Designing a minibinder for a tail fiber assembly protein

The target is a tail fiber assembly protein from Enterobacteriaceae.

Target sequence: MSEIYFYSFESKAFYAGSMREVYKSAGSWPKDAIEINETLYQNLLKGQEEGRVITPDASGQPQLSEPPKPSPEELMAQTERIRAELLKEANARITPLQDADELGIAYTDEKEMLTCWKRYRVMLNRLDLSKAPDIEWPEKPQ

Starting binder sequence: GPSRRLSIERLESRYRTLMLALEALTPVLSRAGGRRRARRVESGMERIRREVERADSPEERRELFLDFYEEQEGSVERLERALR

Predicted complex (target, then binder):
């Protein structure tokens, strides 16, 4: 016999029909439970694995759709996090090079690398992140 | 491993599904003589729920879901199957 499953858009979760009474006795059976057969259940799981999202069709049944594109705000927030990590790395690379230069013991290649990292840091801070995701990231020094 | 390849959508869906199932099952397990196991499951759920609530980014949430999946591998699935 095929197993019966349920999906809830409210909880964004699946429920096994065999556990329905367990959920009900716990007071956690969803008000919006939608019955789905095992074939649909497996197809929905596979689609989620592929990065698709579950949305209602015209009759309110679960179906697979392409995920929505990130909002401009989400893209900007993601880009800000990327910049913050790059700035953290640049600061960590600059500090020892700057110390050596200030003490007058930096080798020629260290002075050159310090200049490259400082330029990179300036370019990162000047980026217009409102243009995410179309960001021209400066090239990281070698 | 294979769980590292799951999309965030699948990981989050599995997290929600398993948490709801575990929440419903722990009283049953406790009454059936599995009190120590039920308390371990409850403690684990409480910890991960707090961490997910505090997560600041989608990347952090993904790692938490992966850790939960791997920590509960086998144990959660065996309990789920025993009740199917």
């Amino acid at each position: 016999m095929s197993e019966i499953y349920f999906y809830s858009f409210e909880s964004k979760a699946f429920y096994a029909g065999s556990m329905r009474e367990v959920y009900k006795s716990a007071g956690s059976w969803p008000k919006d439970a939608i019955e789905i057969n095992e074939t649909l259940y497996q197809n929905l799981l596979k689609g989620q694995e592929e990065g698709r999202v579950i949305t209602p069709d015209a009759s309110g049944q679960p179906q697979l759709s392409e995920p929505p594109k990130p909002s401009p705000e989400e893209l900007m927030a993601q880009t800000e996090r990327i910049r913050a990590e790059l700035l953290k790395e640049a600061n960590a690379r600059i500090t020892p090079l700057q110390d050596a230069d200030e003490l007058g013991i930096a080798y020629t290649d260290e002075k050159e690398m310090l200049t490259c990292w400082k330029r990179y840091r300036v370019m990162l801070n000047r980026l217009d992140l409102s243009k995410a995701p179309d960001i021209e990231w400066p090239e990281k020094p070698q | 491993g294979p769980s590292r390849r799951l999309s965030i959508e699948r990981l989050e869906s599995r997290y929600r599904t398993l948490m709801l199932a575990l929440e419903a099952l722990t009283p049953v397990l406790s009454r059936a003589g599995g009190r120590r196991r039920a308390r371990r499951v409850e403690s684990g759920m409480e910890r991960i729920r707090r961490e997910v609530e505090r997560a600041d980014s989608p990347e952090e949430r993904r790692e938490l879901f992966l850790d939960f999946y791997e920590e509960q591998e086998g144990s959660v699935e065996r309990l789920e199957r025993a009740l199917r």

None of these binders has been made or tested, so every structure and binding effect described is a prediction.

1. What does Leu6Arg + Glu9Arg do to the starting binder, our first baseline? Leu6, in the opening loop, rests against target Glu49, and Glu9, in helix 1, against target Val53. Predicted binding is reduced. Arg9 still meets Val53, but Arg6 finds no lasting partner, so the lost leucine contact is the likelier cause.

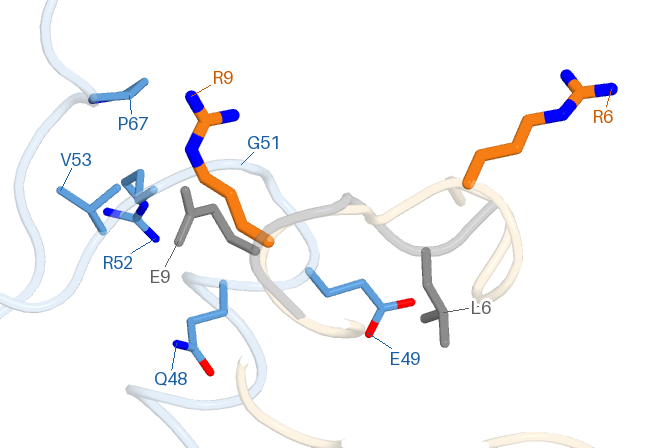
Leu6Arg + Glu9Arg near target Glu49 and Val53, with old side chains gray, new ones orange and target residues blue. Here and below, any dashes link polar atoms that lie close in one sampled model; the discussion ignores those that don't recur across predictions.

2. How does Ala24Met + Ser57Glu fare? Ala24, in helix 1, sits against target Val22 and Tyr23, while loop residue Ser57 has no steady contact. The design ranks far lower. The binder docks differently, with Met24 against target Glu85, which suggests that the original site lacks room for methionine.

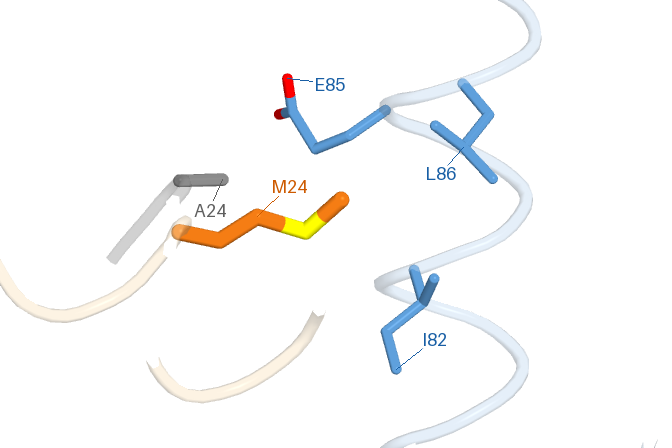
Ala24Met near target Ile82, Glu85 and Leu86, with the old binder overlaid on the new pose.

3. What follows from Ser7Leu + Leu20Gly? Loop residue Ser7 hydrogen-bonds to the backbone of target Gln48, and Leu20, in helix 1, leans on target Tyr15. The pair is predicted to diminish binding sharply. No reliable docking emerges. Leucine lacks serine's hydroxyl, and glycine removes a side chain and can loosen a helix, so either change could be responsible.

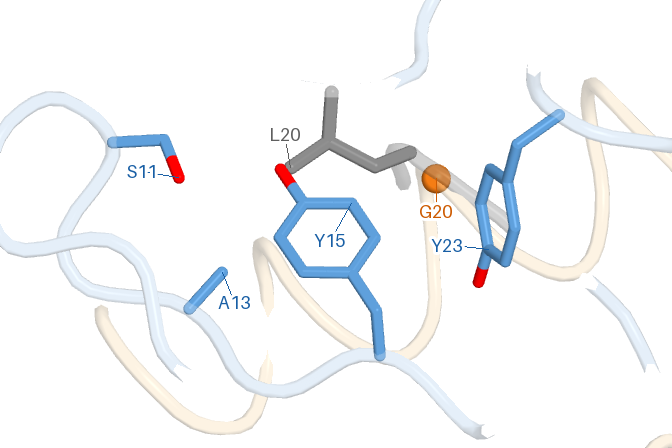
Leu20Gly beside target Tyr15 and Tyr23.

4. What is the effect of Ala24Tyr + Ser57Tyr? Ala24 lies against target Val22 and Tyr23, and Ser57 has no regular partner. Predicted binding is greatly reduced, and the binder's placement becomes uncertain. As with methionine, crowding at position 24 is plausible, though both designs also alter position 57.

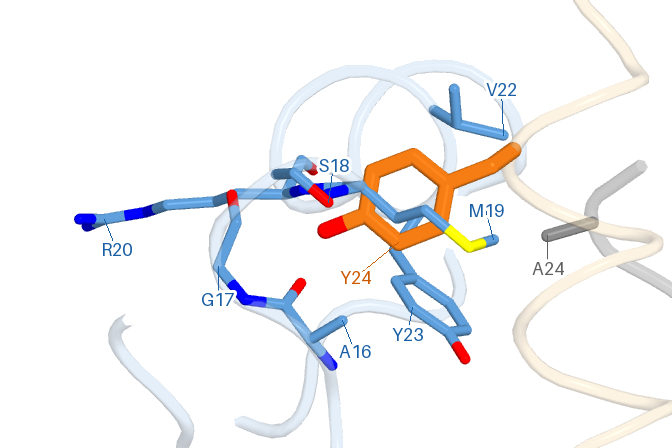
Ala24Tyr near target Met19, Val22 and Tyr23, with the variant overlaid on the baseline pose.

5. Where does Leu20Ile + Glu59Gln rank? Leu20 touches target Tyr15, and Glu59, in helix 3, forms a salt bridge with target Arg81. The design ranks far lower, with no dependable arrangement on the target. Glutamine gives up the bridge's negative charge, while isoleucine branches near the backbone and suits a helix less well; either may contribute.

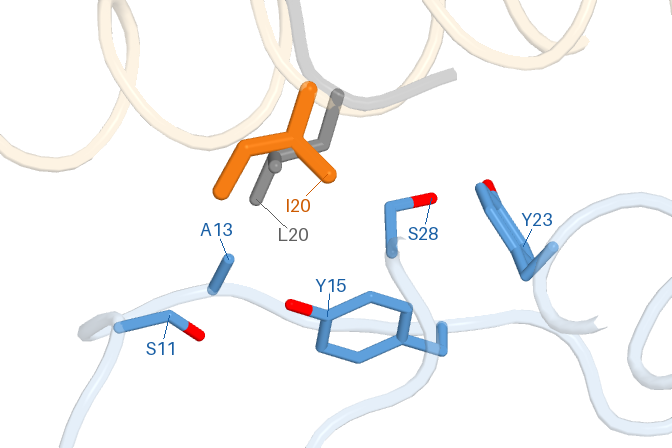
Leu20Ile beside target Tyr15, Tyr23 and Ser28.

6. What happens with Ser13Leu + Ala21Met? In helix 1, Ser13 hydrogen-bonds to target Gln48 and Ala21 nestles against target Met19. These changes are predicted to diminish binding greatly, and the binder cannot be placed with confidence. Leucine cannot make the serine's bond, and the larger side chains may hold the helix off the surface.

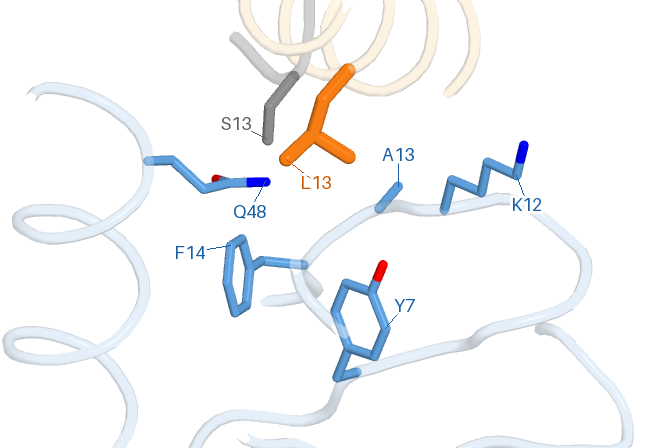
Ser13Leu near target Lys12, Phe14 and Gln48.

7. How does Arg16Met + Leu83Ser compare with the baseline? Arg16, in helix 1, lies along target Lys12, while Leu83, in helix 4, has no steady target contact. The design ranks lower. Met16 only grazes target Ser11 and Ala13, and the binder shifts. Its Ser13 gains a hydrogen bond to the backbone of Lys12, but Leu6, Ser7 and Arg10 lose their holds on target Glu49, Gln48 and Leu45, respectively. Arg16 may help keep the helix aligned.

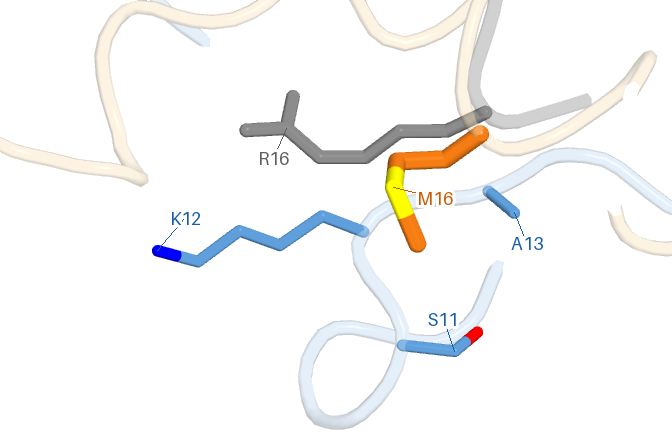
Arg16Met beside target Ser11, Lys12 and Ala13.

8. What comes of Glu9Leu + Arg16Lys? Glu9 meets target Val53, and Arg16 meets target Lys12. Predicted binding is reduced. Leu9 makes no lasting contact, Lys16 merely brushes target Ser11, Lys12 and Ala13, and binder Arg10 leaves target Leu45. Positive charge alone may not replace arginine's reach and shape, although Leu9 could share the blame.

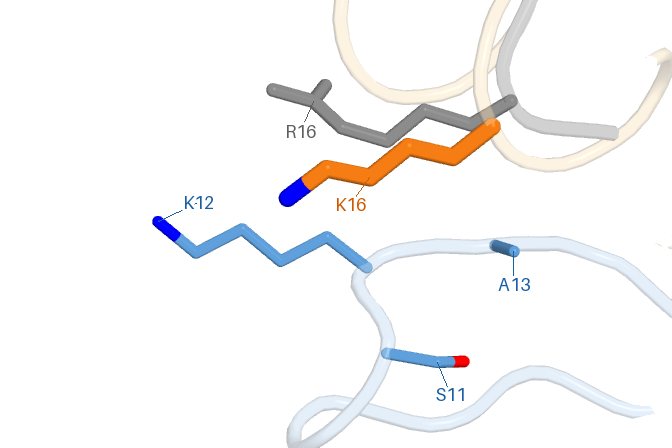
Arg16Lys beside target Ser11, Lys12 and Ala13.

9. What does Glu9Arg + Arg14Gln do? Glu9 touches target Val53, while Arg14, also in helix 1, has no steady partner. The pair is predicted to boost binding, and both changes enter the baseline. Arg9 lies against target Gln48, Gly51, Val53 and Pro67 and hydrogen-bonds to the Gly51 backbone, while binder Arg10 gains a salt bridge with target Glu49. Arginine's length and hydrogen-bond donors may suit this patch, a benefit perhaps masked by Leu6Arg in design 1, but Gln14 could also contribute.

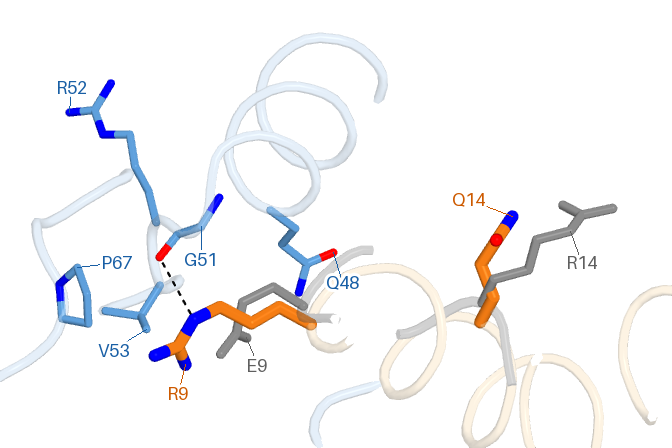
Glu9Arg + Arg14Gln, shown with target Gln48, Gly51, Val53 and Pro67.

10. How does Ser3Tyr + Arg16Trp fare? Loop residue Ser3 has no regular contact, while Arg16 now both touches target Lys12 and hydrogen-bonds to its backbone. Predicted binding is sharply reduced, and no trustworthy docking is found. A rigid, bulky tryptophan probably cannot reproduce the fit of the flexible arginine.

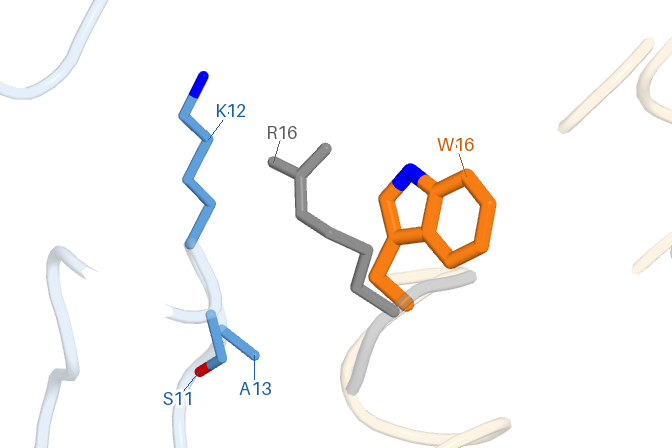
Arg16Trp beside target Ser11, Lys12 and Ala13.

11. What is the effect of Ala21Gly + Glu59Arg? Ala21 contacts target Met19, and Glu59 pairs with target Arg81. The design ranks far lower, and its position on the target is unresolved. Glycine removes a small nonpolar contact and may weaken the helix, while Arg59 would face a like charge; either could explain the drop.

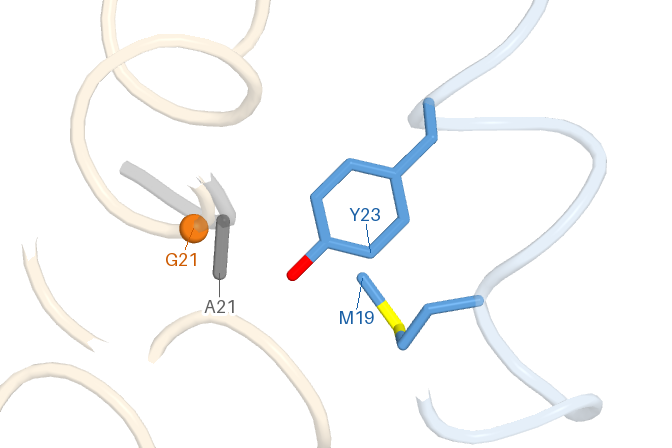
Ala21Gly near target Met19 and Tyr23.

12. What happens with Ser13Ile + Val28Leu? Ser13 hydrogen-bonds to target Gln48, and Val28, further along helix 1, skims target Val22 and Ser25. The pair is predicted to diminish binding greatly. Ile13 meets target Leu45 and Gln48 without the hydrogen bond, and Leu28 settles against Val22 and Ser25. Binder Ser7 loses its bond to Gln48, and Arg9 trades target Val53 and its Gly51 bond for contact with Glu49. The added nonpolar packing seems not to repay the lost hydrogen bonds.

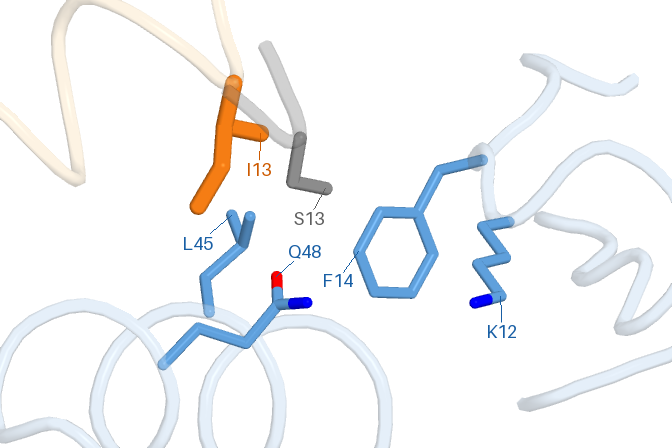
Ser13Ile among target Phe14, Leu45 and Gln48.

13. Where does Leu6Ile + Leu25Gln rank? Leu6 touches target Glu49, and Leu25, in helix 1, covers target Met19 and Val22. The design ranks far lower. Ile6 scarcely reaches Glu49, Gln25 keeps only Met19, and binder Ala21 parts from that methionine. Polar glutamine probably suits this greasy patch poorly, and the altered shape at position 6 may add to the cost.

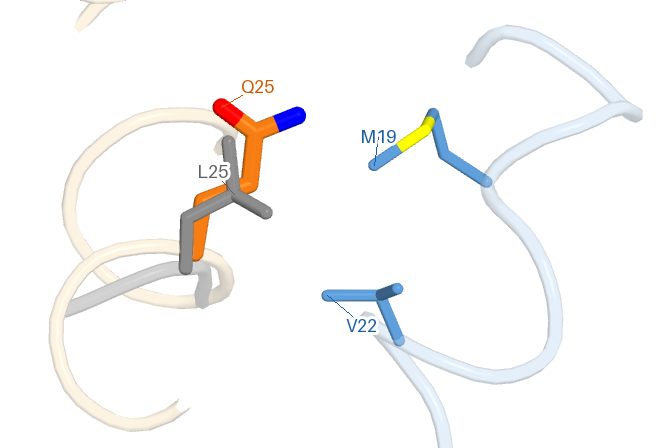
Leu25Gln beside target Met19 and Val22.

14. What follows from Ser13Thr + Pro27Lys? Ser13 hydrogen-bonds to target Gln48, while Pro27, in helix 1, has no steady contact. Predicted binding is improved, and both changes join the baseline. Thr13 keeps the bond and also rests against target Phe14 and Gln48. Lys27 touches target Ala26 and hydrogen-bonds to its backbone, binder Val28 settles on target Ser25 and Ala26, and binder Arg31 bonds to the Ser25 backbone. Meanwhile, Arg9 loses its packing against target Gly51, as does Ala24 against target Val22. Removing proline may let the helix seat better, and threonine adds a methyl group without sacrificing the hydroxyl.

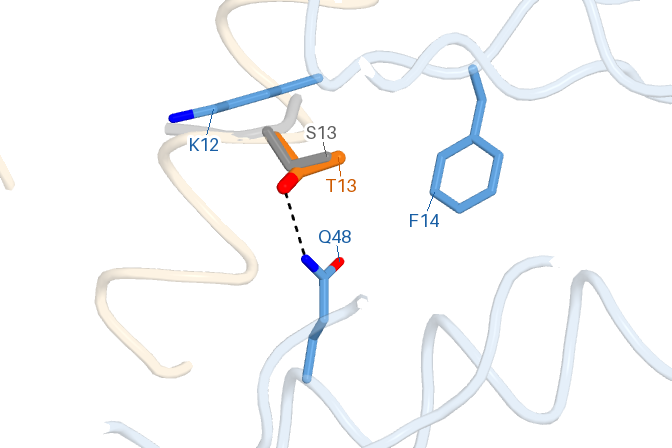
Ser13Thr among target Lys12, Phe14 and Gln48.

15. What comes of Arg9Glu + Thr13Ser, which restores the starting residues there? Arg9 bonds to the backbone of target Gly51 and touches Val53, while Thr13 engages target Phe14 and Gln48. Predicted binding is essentially unchanged, so the baseline stays. Glu9 retains the Val53 contact and Ser13 the hydrogen bond to Gln48. The extra contacts of Arg9 and Thr13 thus look dispensable here, suggesting that Lys27, Gln14 or both supply much of the advantage over the start.

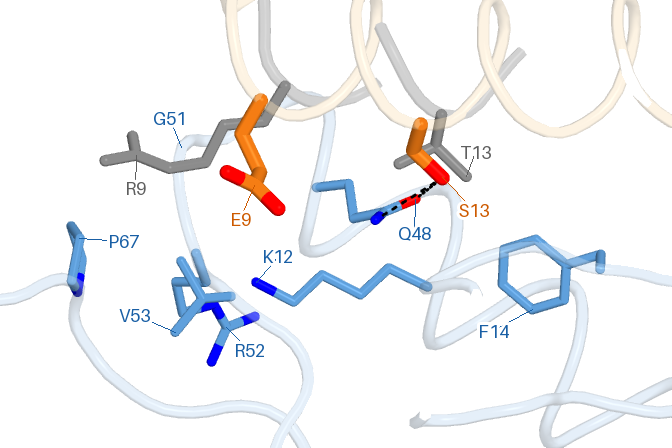
Arg9Glu + Thr13Ser near target Phe14, Gln48, Gly51 and Val53.

16. How does Arg10Tyr + Leu20Asn compare? Arg10, in helix 1, lies across target Leu45, Gln48 and Glu49, forming a salt bridge with the last. Leu20 now only grazes target Ser11, Ala13, Tyr15 and Tyr23. The design ranks about level and is not kept. Tyr10 covers the same residues without the bridge, and Asn20 hydrogen-bonds to Tyr15. Packing may matter more than charge at position 10, or the new bond may offset a loss.

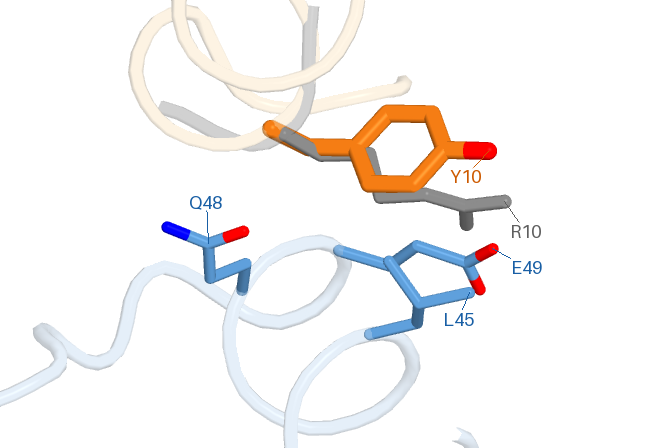
Arg10Tyr beside target Leu45, Gln48 and Glu49.

17. What does Ala24Asp + Leu25Trp do? Ala24 touches target Tyr23, and Leu25 touches target Met19 and Val22. These changes are predicted to diminish binding severely, leaving no reliable placement. A charged aspartate and a large ring probably fit badly against this close, largely nonpolar surface, though their effects cannot be separated.

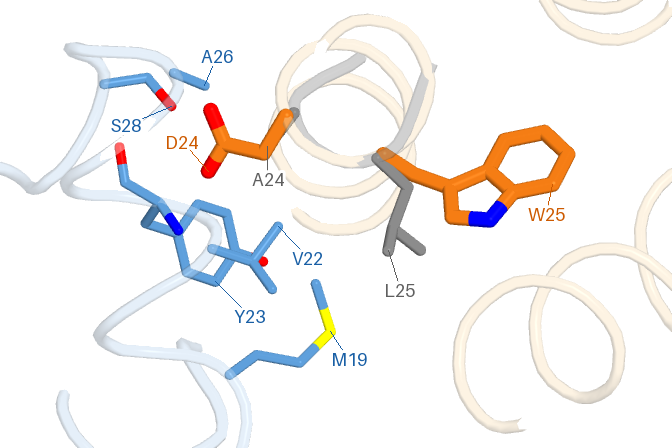
Ala24Asp + Leu25Trp near target Met19, Val22 and Tyr23, with the variant overlaid on the baseline pose.

18. How does Leu20Asn + Ser43Arg fare? Leu20 lightly brushes target Ser11, Ala13, Tyr15 and Tyr23, while Ser43, in helix 2, has no lasting contact. Predicted binding is about unchanged, and the baseline stands. Asn20 again hydrogen-bonds to Tyr15, and Arg43 finds no steady partner. A polar bond appears to be a fair exchange for leucine's loose contact.

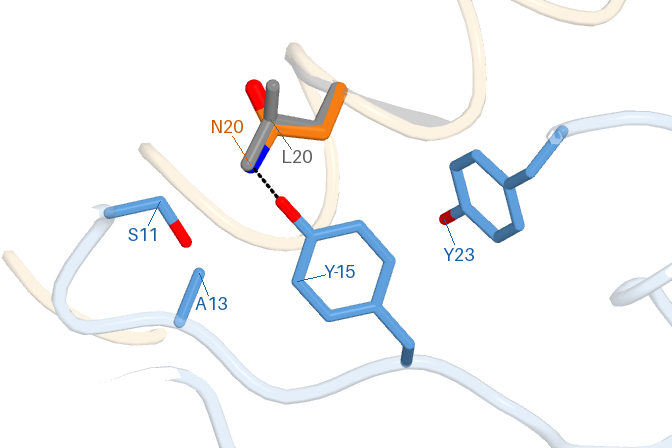
Leu20Asn among target Ser11, Ala13, Tyr15 and Tyr23.

The best overall is design 14, carrying Glu9Arg + Ser13Thr + Arg14Gln + Pro27Lys. It ranks far higher than the start, and its interface is predicted with confidence.

Final binder sequence: GPSRRLSIRRLETQYRTLMLALEALTKVLSRAGGRRRARRVESGMERIRREVERADSPEERRELFLDFYEEQEGSVERLERALR

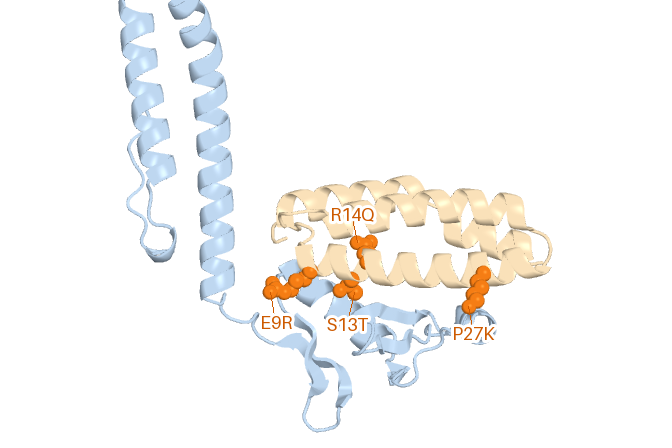
The final complex, with the target pale blue, the binder pale orange and side chains that differ from the start as orange spheres.

The predictions favor a binder that meets this target mainly through helix 1 and the loop before it. Around target Gln48 and Glu49, they favor leucine at binder position 6, serine at 7, a large side chain such as arginine or tyrosine at 10, and a small hydroxyl-bearing serine or threonine at 13. Position 9 can reach target Val53 as arginine or glutamate. Arg16, against target Lys12, is worth keeping, since every design that replaces it ranks lower. Thr17 bonds to the backbone of target Phe14 but is never varied.

Against target Met19, Val22 and Tyr23, the predictions favor nonpolar residues of modest size: alanine at binder positions 21 and 24, and leucine at 25. Position 20 accepts leucine or asparagine. Lysine in place of proline at 27 accompanies an interface that extends, with Val28 and Arg31, to target Ser25 and Ala26. Elsewhere in the final binder, Ser57 and Pro58 meet target Arg81, and Glu80 meets target Met19.

Because the changes come in pairs, the warnings are inferences. The predictions disfavor larger nonpolar residues at binder position 13, bulk at 21 or 24, charge at 24, glycine at 20 or 21, isoleucine at 20, glutamine or tryptophan at 25, and loss of the negative charge at 59.